Mutating a minibinder against a streptococcal nucleotidyl transferase domain

The binder covered a patch built around one target helix, which displayed a proline, an isoleucine and two histidines. Beside it lay an exposed phenylalanine on a strand, loops bearing an arginine and another histidine, and a second helix with a glutamate. The target was a polymerase nucleotidyl transferase domain-containing protein from Streptococcus, and the minibinder was a helical chain of 71 residues.

Target sequence: MTLAKLHFNDQGNLNGGILTNISLAQIQSTLVDNFPNSTTRTRNFQALSTFLKNLDSNIITRIWLDGSFCTQKENPKDIDVLLFFKHSPDIEKYLKDIKEKASTCLDIYQIGDKDHIEKTRPIYSHMAHNETYWMGQFGFDRNRNHKGIIELKTENLK

Starting binder: GRMEIARRLFERLLEAFKRLNYDAAADVLDEIARHGVIDEVRDLAVERAESDPGDAPAAREVIQALEILKQ

Predicted structure:
Amino acid sequence: MTLAKLHFNDQGNLNGGILTNISLAQIQSTLVDNFPNSTTRTRNFQALSTFLKNLDSNIITRIWLDGSFCTQKENPKDIDVLLFFKHSPDIEKYLKDIKEKASTCLDIYQIGDKDHIEKTRPIYSHMAHNETYWMGQFGFDRNRNHKGIIELKTENLK
Amino acid sequence: GRMEIARRLFERLLEAFKRLNYDAAADVLDEIARHGVIDEVRDLAVERAESDPGDAPAAREVIQALEILKQ
């Protein structure tokens, strides 16, 4: 697939459903550099970049970004971040530790990553249901307009 | 018996979800399906969600997983 482009639609949301193959450089260009008068976006992006750099890609496999940072709002206060994890010994402690160390401008949630369970196992449908729930939470605004979700693969950030 | 198996599998699935251990949860859910005790484990989860506030979130996850499995 060619590089996806980050574009705002007429509602001020990112256009398109799950936006894949997006780089941190594209995020900076579209969501930070395009807002030269913003008092929050540089700080939000710096916090996000630091957080993502320190993730263990063997535990956190992909990430969704959403919230007003992913809209045309001039001064979003935070970034909504959904972490997809695969099992690791002490996963509870790992998730607690990275959330406690994260900047308070990051609102961090987590679910198990269905893509690391075979589709034929009964648990897969439950994990897929959980992902669909978050697709609904992140993929629409208060007025039920479509809102793009940025998906990052953690291994591509190292 | 059947209920003894269901109780053991319920406790294992509950603990797996409490620990965010989806690999263990997968193994237990496979066993629940194989033994045909979906309804029995679901009933135990409903009772637990109502009787133990500390376990209620994990017990509700058990209920959801089993309802999806029945479909």

Every binding verdict here came from a calculation on a predicted structure, so neither structures nor outcomes were measured. Residues numbered 85 and above belong to the target, and all lower numbers to the binder.

At the start, the binder's helices 2 and 4 lay against the target helix spanning P122 to N130, while the end of helix 1 and the following loop reached F85, H87 and E92. A script chose the mutations, applying each set to the best design so far.

Trial 1. Y22L/A26V/I68K was strongly disfavored by the calculation, and no reliable binding mode emerged. In the starting design, Y22 lay against the target's F85, G112 and M127, A26 against I123, and I68 along S125, H126 and H129. The mutations removed an aromatic ring, enlarged a small contact residue and put a charge at a packing position. Any of these could have been responsible.

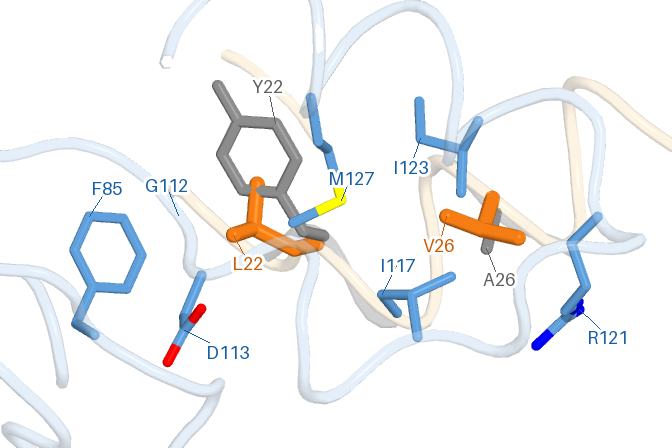
Y22L and A26V laid onto the earlier pose near target F85, G112, I123 and M127, with old side chains gray, new ones orange and target residues blue. Throughout, dashed lines are the polar contacts of just the one model drawn; the text counts only contacts that most of the models share.

Trial 2. With F17L/D30W/Q64K, predicted affinity was much lower. F17 had packed against the target's I123 and H126, D30 had formed a salt bridge with R121, and Q64 had hydrogen-bonded to H126 and N130. Tryptophan cannot form that salt bridge, and lysine cannot accept hydrogen bonds as glutamine does. The complex was too uncertain to show which loss mattered.

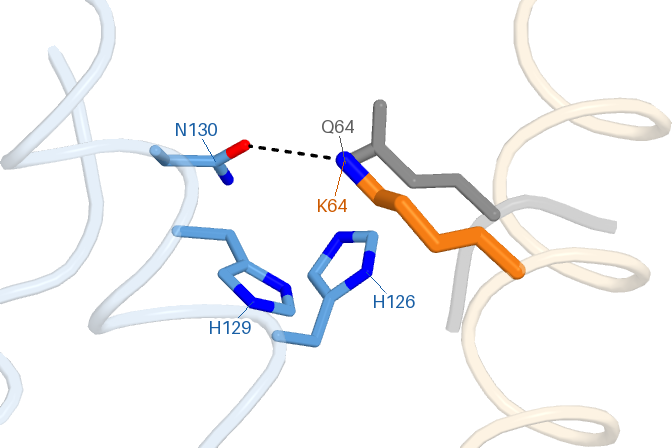
Q64K beside target H126, H129 and N130.

Trial 3. A65M ranked far lower, and this one mutation left the binder without a dependable pose. A65, on helix 4, had rested against the target's H126, which F17, E61, Q64 and I68 also surrounded. A methyl group fitted that crowded spot, whereas the longer methionine probably held the surfaces apart.

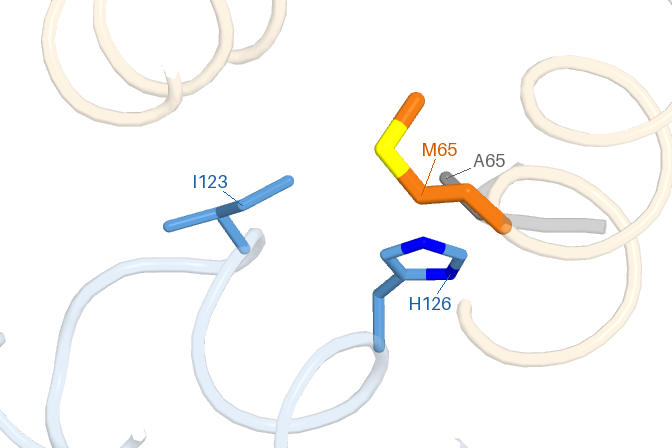
A65M near target I123 and H126.

Trial 4. The predicted effect of I68A was negative. Alanine still touched the target's S125 and H126 but no longer reached H129. A new contact between the binder's D30 and P122 did not make up for it. The isoleucine's length seemed useful for covering this stretch of the target helix.

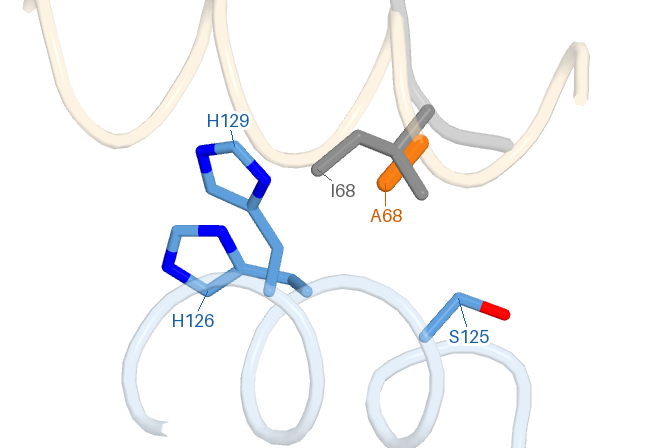
I68A with target S125, H126 and H129.

Trial 5. L69A was expected to enhance affinity, and it became the best design so far. Leucine had packed against the target's P122, which alanine only grazed. Losing contact does not by itself explain a gain. One possibility is that a bulky side chain at this end of helix 4 had hindered the seating of its neighbors.

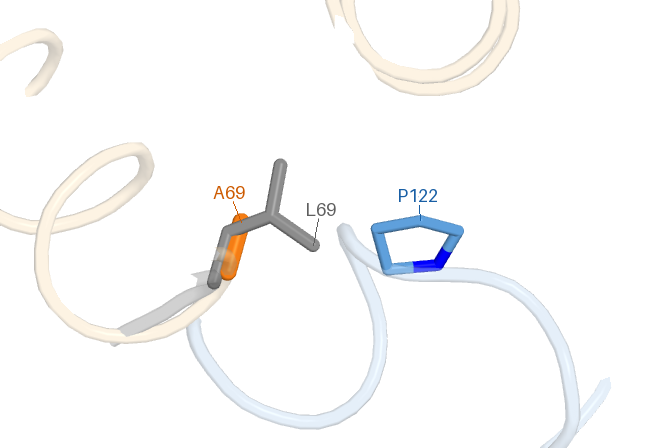
L69A beside target P122.

Trial 6. R19S/D23H/A65I was heavily disfavored, and the binder could not be placed with confidence. Serine gave up the salt bridge from R19 to the target's E92, and histidine replaced the aspartate lying against H87. Isoleucine added bulk next to H126, which recalled the trouble with A65M, although its share of the loss was not isolated.

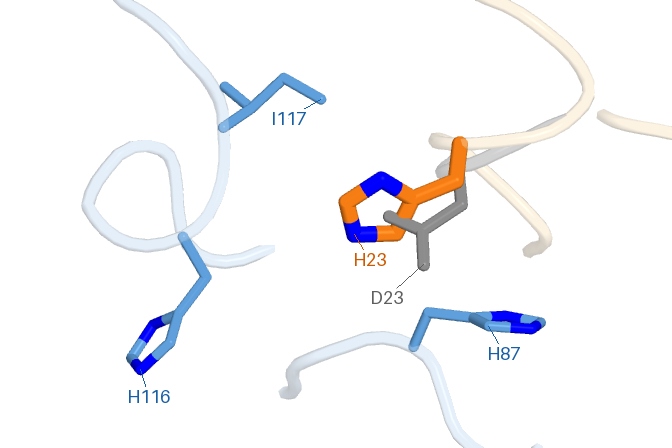
D23H near target H87, H116 and I117.

Trial 7. For K18D/D23Q/A25S, predicted affinity fell sharply and the pose became unreliable. K18 had only brushed the target's E92, A25 had just reached I123, and D23 had rested on H87. An aspartate near E92 might have been repelled, and serine would suit a greasy isoleucine less well than alanine. Both explanations remained conjecture.

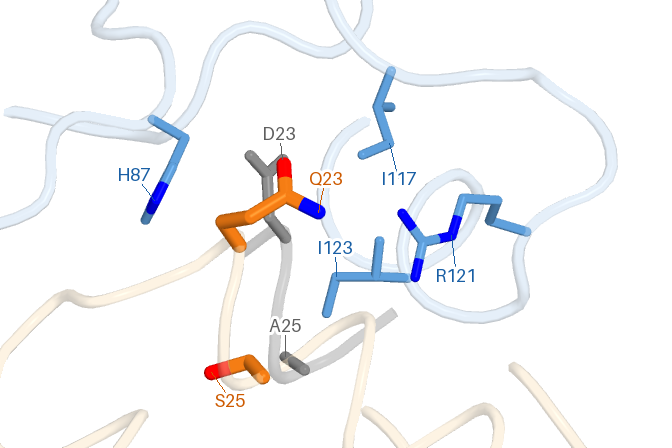
D23Q and A25S with target H87, I117, R121 and I123.

Trial 8. L20R/N21L/E61Y ranked much lower, with no trustworthy model of the complex. In the binder's loop, L20 had covered the target's F85 and N21 had hydrogen-bonded to H87, while E61 on helix 4 had hydrogen-bonded to H126. The mutations put a charge at a hydrophobic contact and replaced two histidine partners at once, so no single cause stood out.

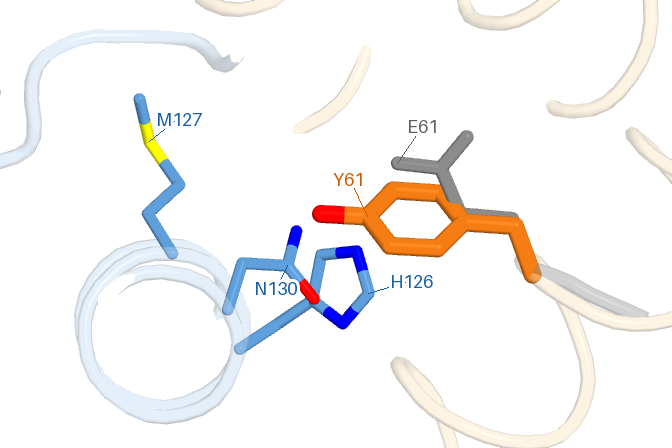
E61Y laid onto the earlier pose, beside target H126, M127 and N130.

Trial 9. F17Q/L20M/N21I had a large negative predicted effect. Glutamine replaced the ring that had packed against the target's I123 and H126, and the isoleucine side chain could not hydrogen-bond to H87. Methionine at least kept a hydrophobic group for F85. With no settled pose, the new contacts could not be read.

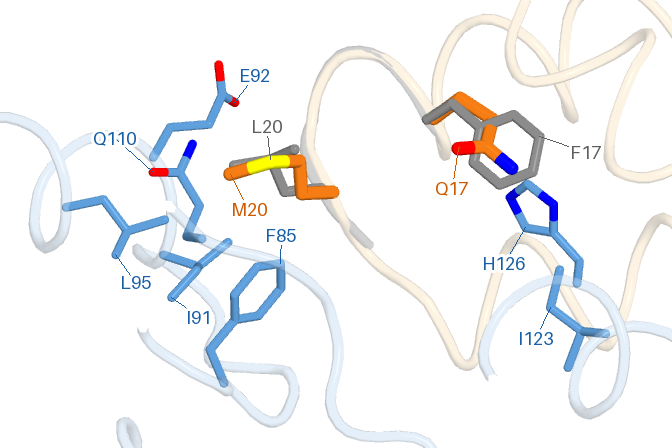
L20M and F17Q laid onto the earlier pose, near target F85, L95, I123 and H126.

Trial 10. A69P was expected to reduce affinity greatly. The proline's backbone made a hydrogen bond to the target's S125, and helix 2 gained packing on I123 and R121. However, the binder's N21 and D23 lost their hydrogen bond and packing, respectively, with H87, and the D30 salt bridge to R121 broke. Proline may have distorted the end of helix 4 and shifted the whole binder.

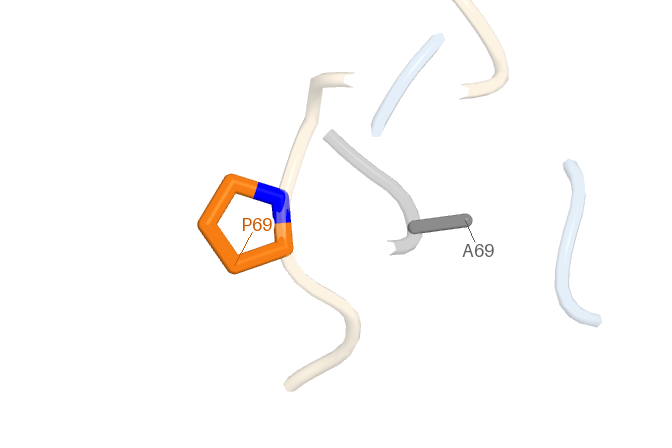
A69P, with the old binder laid onto the new pose and no target residue close enough to draw.

Trial 11. The calculation strongly disfavored D23E/E61K/I68P and found no convincing pose. Glutamate lengthened the acid beside the target's H87, and lysine reversed the charge of a hydrogen-bond partner of H126. Proline, which lacks the backbone NH needed within a helix, replaced the isoleucine spanning S125 to H129. The two helix 4 mutations looked the harsher ones, but neither was tested alone.

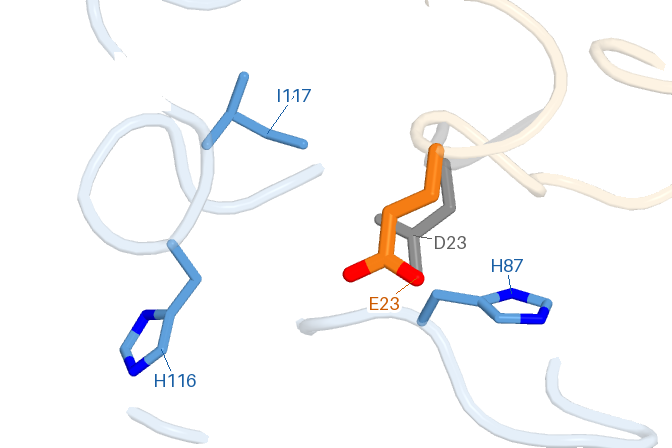
D23E near target H87, H116 and I117.

Trial 12. L29I ranked far lower. Like leucine, isoleucine packed against the target's P122 and I123, and the only contact lost was a distant one, between the binder's D23 and H87. That hardly explained so large a drop. Branching closer to the backbone may have changed how helix 2 sat, in which case shape mattered here as well as hydrophobicity.

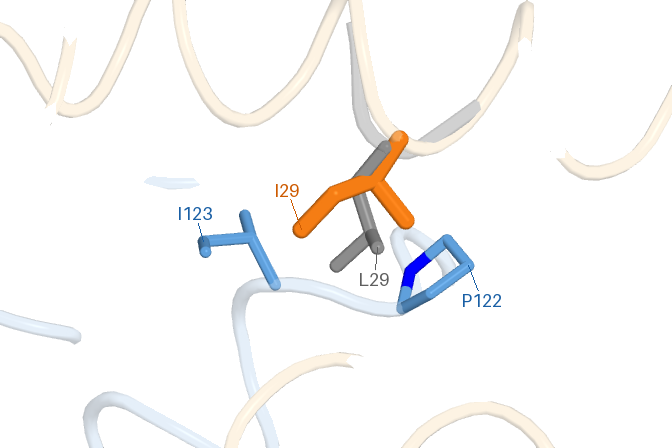
L29I against target P122 and I123.

Trial 13. With D23L, predicted affinity was lower. Leucine packed on the target's H87 as aspartate had, but the binder's N21 lost its hydrogen bond to that histidine. Aspartate near the start of a helix often steadies the local backbone, and here it may have helped position N21.

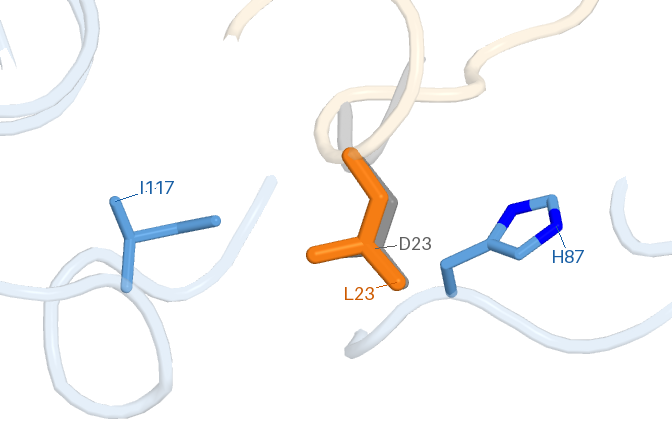
D23L beside target H87 and I117.

Trial 14. L29R/E61V/I68M was expected to reduce affinity sharply, and the binder's placement became uncertain. Arginine brought a charge to the target's nonpolar P122 and I123, close to the positive R121. Valine could not keep the hydrogen bond to H126. Methionine was a milder replacement along S125, H126 and H129, but its effect could not be separated from the others.

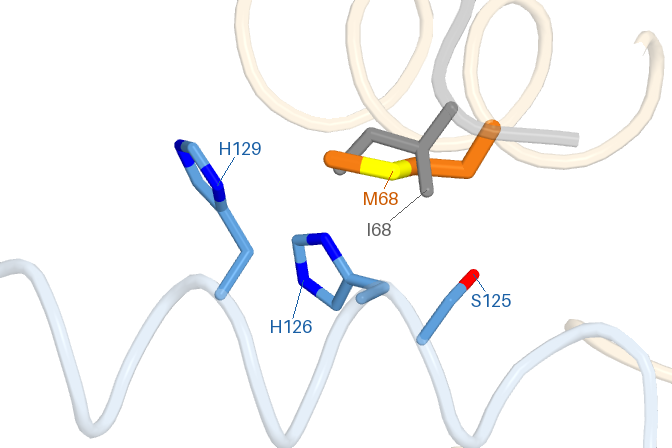
I68M with target S125, H126 and H129.

Trial 15. V28A was favored by the calculation and was carried forward along with L69A. Neither valine nor alanine at this helix 2 position touched the target consistently, so the contacts offered no explanation. Alanine suits helices better than valine does, and it may have steadied the segment bearing the binder's D27, L29 and D30.

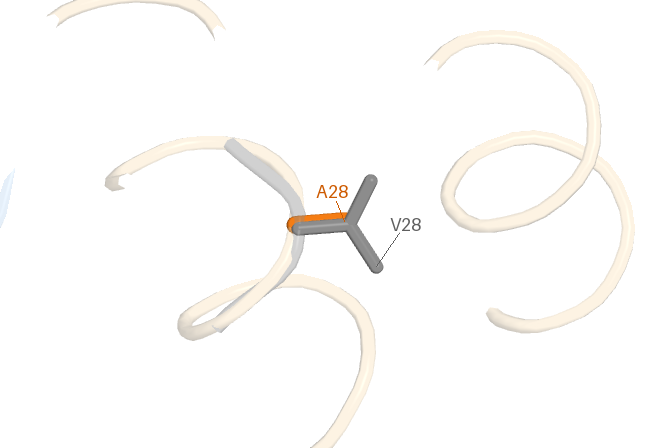
V28A, with no target residue close enough to draw.

Trial 16. The predicted effect of F17M/R19Q/N21Q was strongly negative. Q21 kept the hydrogen bond to the target's H87 and added others to the backbone of S88 and P89, while the binder's Q64 switched a hydrogen bond from N130 to H129. But M17 only skimmed I123 and H126, and Q19 lost the E92 salt bridge. The extra hydrogen bonds apparently could not offset the lost packing and charge pairing.

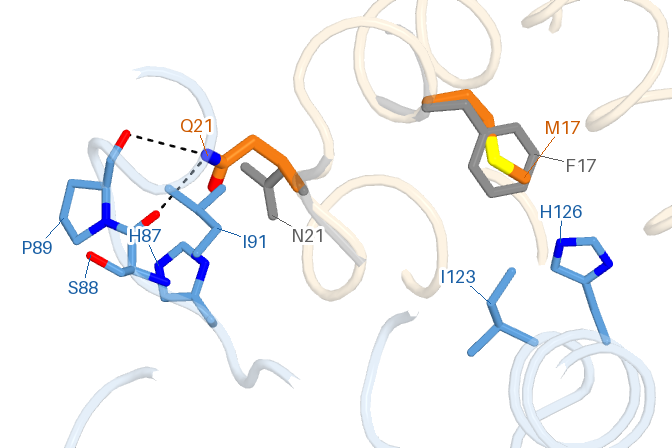
N21Q and F17M with target H87, S88, P89, I123 and H126.

Trial 17. N21F/I68V/A69M ranked much lower. F21 spread over the target's H87, P89 and I91 but gave up the hydrogen bond, V68 no longer packed on H126, and M69 restored packing on P122. The binder's Y22 also lost contact with G112, while Q64 gained a hydrogen bond to H129. The result was consistent with trials 4 and 5, which favored bulk at position 68 but not at 69.

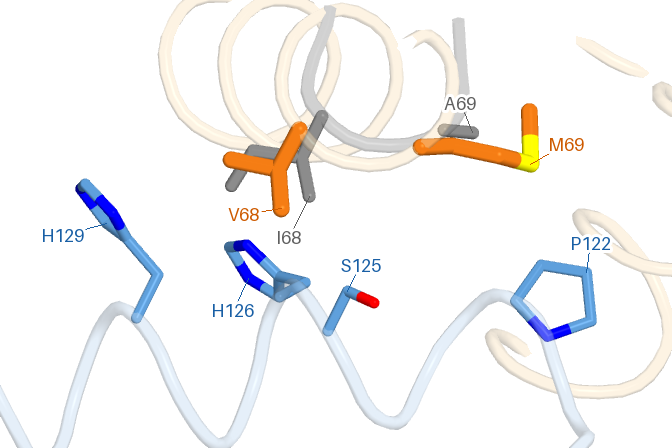
I68V and A69M near target P122, S125, H126 and H129.

Trial 18. D30W, this time alone, gave much lower predicted affinity. Tryptophan packed on the target's P122 in place of the salt bridge to R121. The binder's D23 picked up a bridge to R121, and Y22 and A26 gained packing, but R19 lost its packing on E92. The rearrangement suggested that an acid at position 30 helped hold the binder in register.

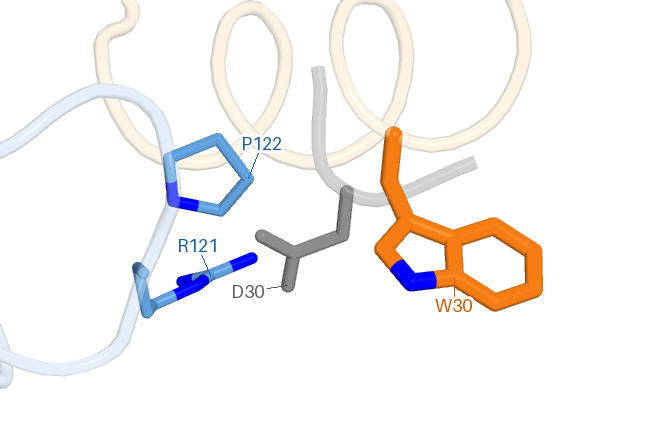
D30W beside target R121 and P122.

Trial 19. A33L/R42Y/D43R ranked higher and became the best design so far. A33 had made no lasting contact, whereas L33 reached from helix 2 to the target's P122, and the binder's A25 now packed on I123. Positions 42 and 43, on helix 3, had no steady target contact before or after. The added hydrophobic cover was a plausible cause, but no variant isolated A33L.

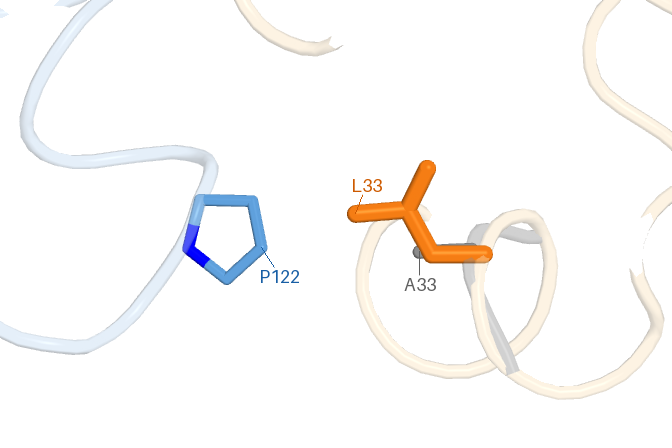
A33L beside target P122.

The best design overall carried V28A/A33L/R42Y/D43R/L69A. It ranked far higher than the start, and its interface was predicted with confidence.

Final binder: GRMEIARRLFERLLEAFKRLNYDAAADALDEILRHGVIDEVYRLAVERAESDPGDAPAAREVIQALEIAKQ

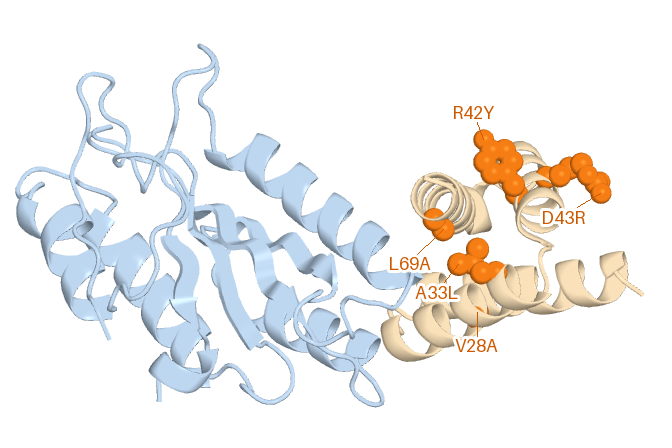
The final complex, with the target pale blue, the binder pale orange and side chains that differ from the start as orange spheres.

On this target, the predictions favored close nonpolar cover of P122 and I123, supplied by the binder's F17, A25, A26, L29 and L33. Around the target's H126 they favored a small residue at position 65 and a full-sized isoleucine at 68, with E61 and Q64 providing hydrogen bonds. The binder's L20 and Y22 covered F85, with the tyrosine also reaching G112 and M127.

The favored designs kept their polar partners too: the acids D27 and D30 for the target's R121, the basic R19 for E92, and N21 for H87. Aspartate was preferred to leucine at position 23. Of these positions, only 23 and 30 were mutated alone, and the case for F17, L20, Y22, A26, E61 and Q64 likewise rested on combined mutations.

The predictions argued against bulk at binder positions 65 and 69, proline in helix 4, isoleucine at 29, and trading the acid at 30 for a large aromatic. Extra contacts were no guarantee of higher predicted affinity. The gains came from modest changes at or beyond the rim of the interface that left its central packing and polar pairs in place.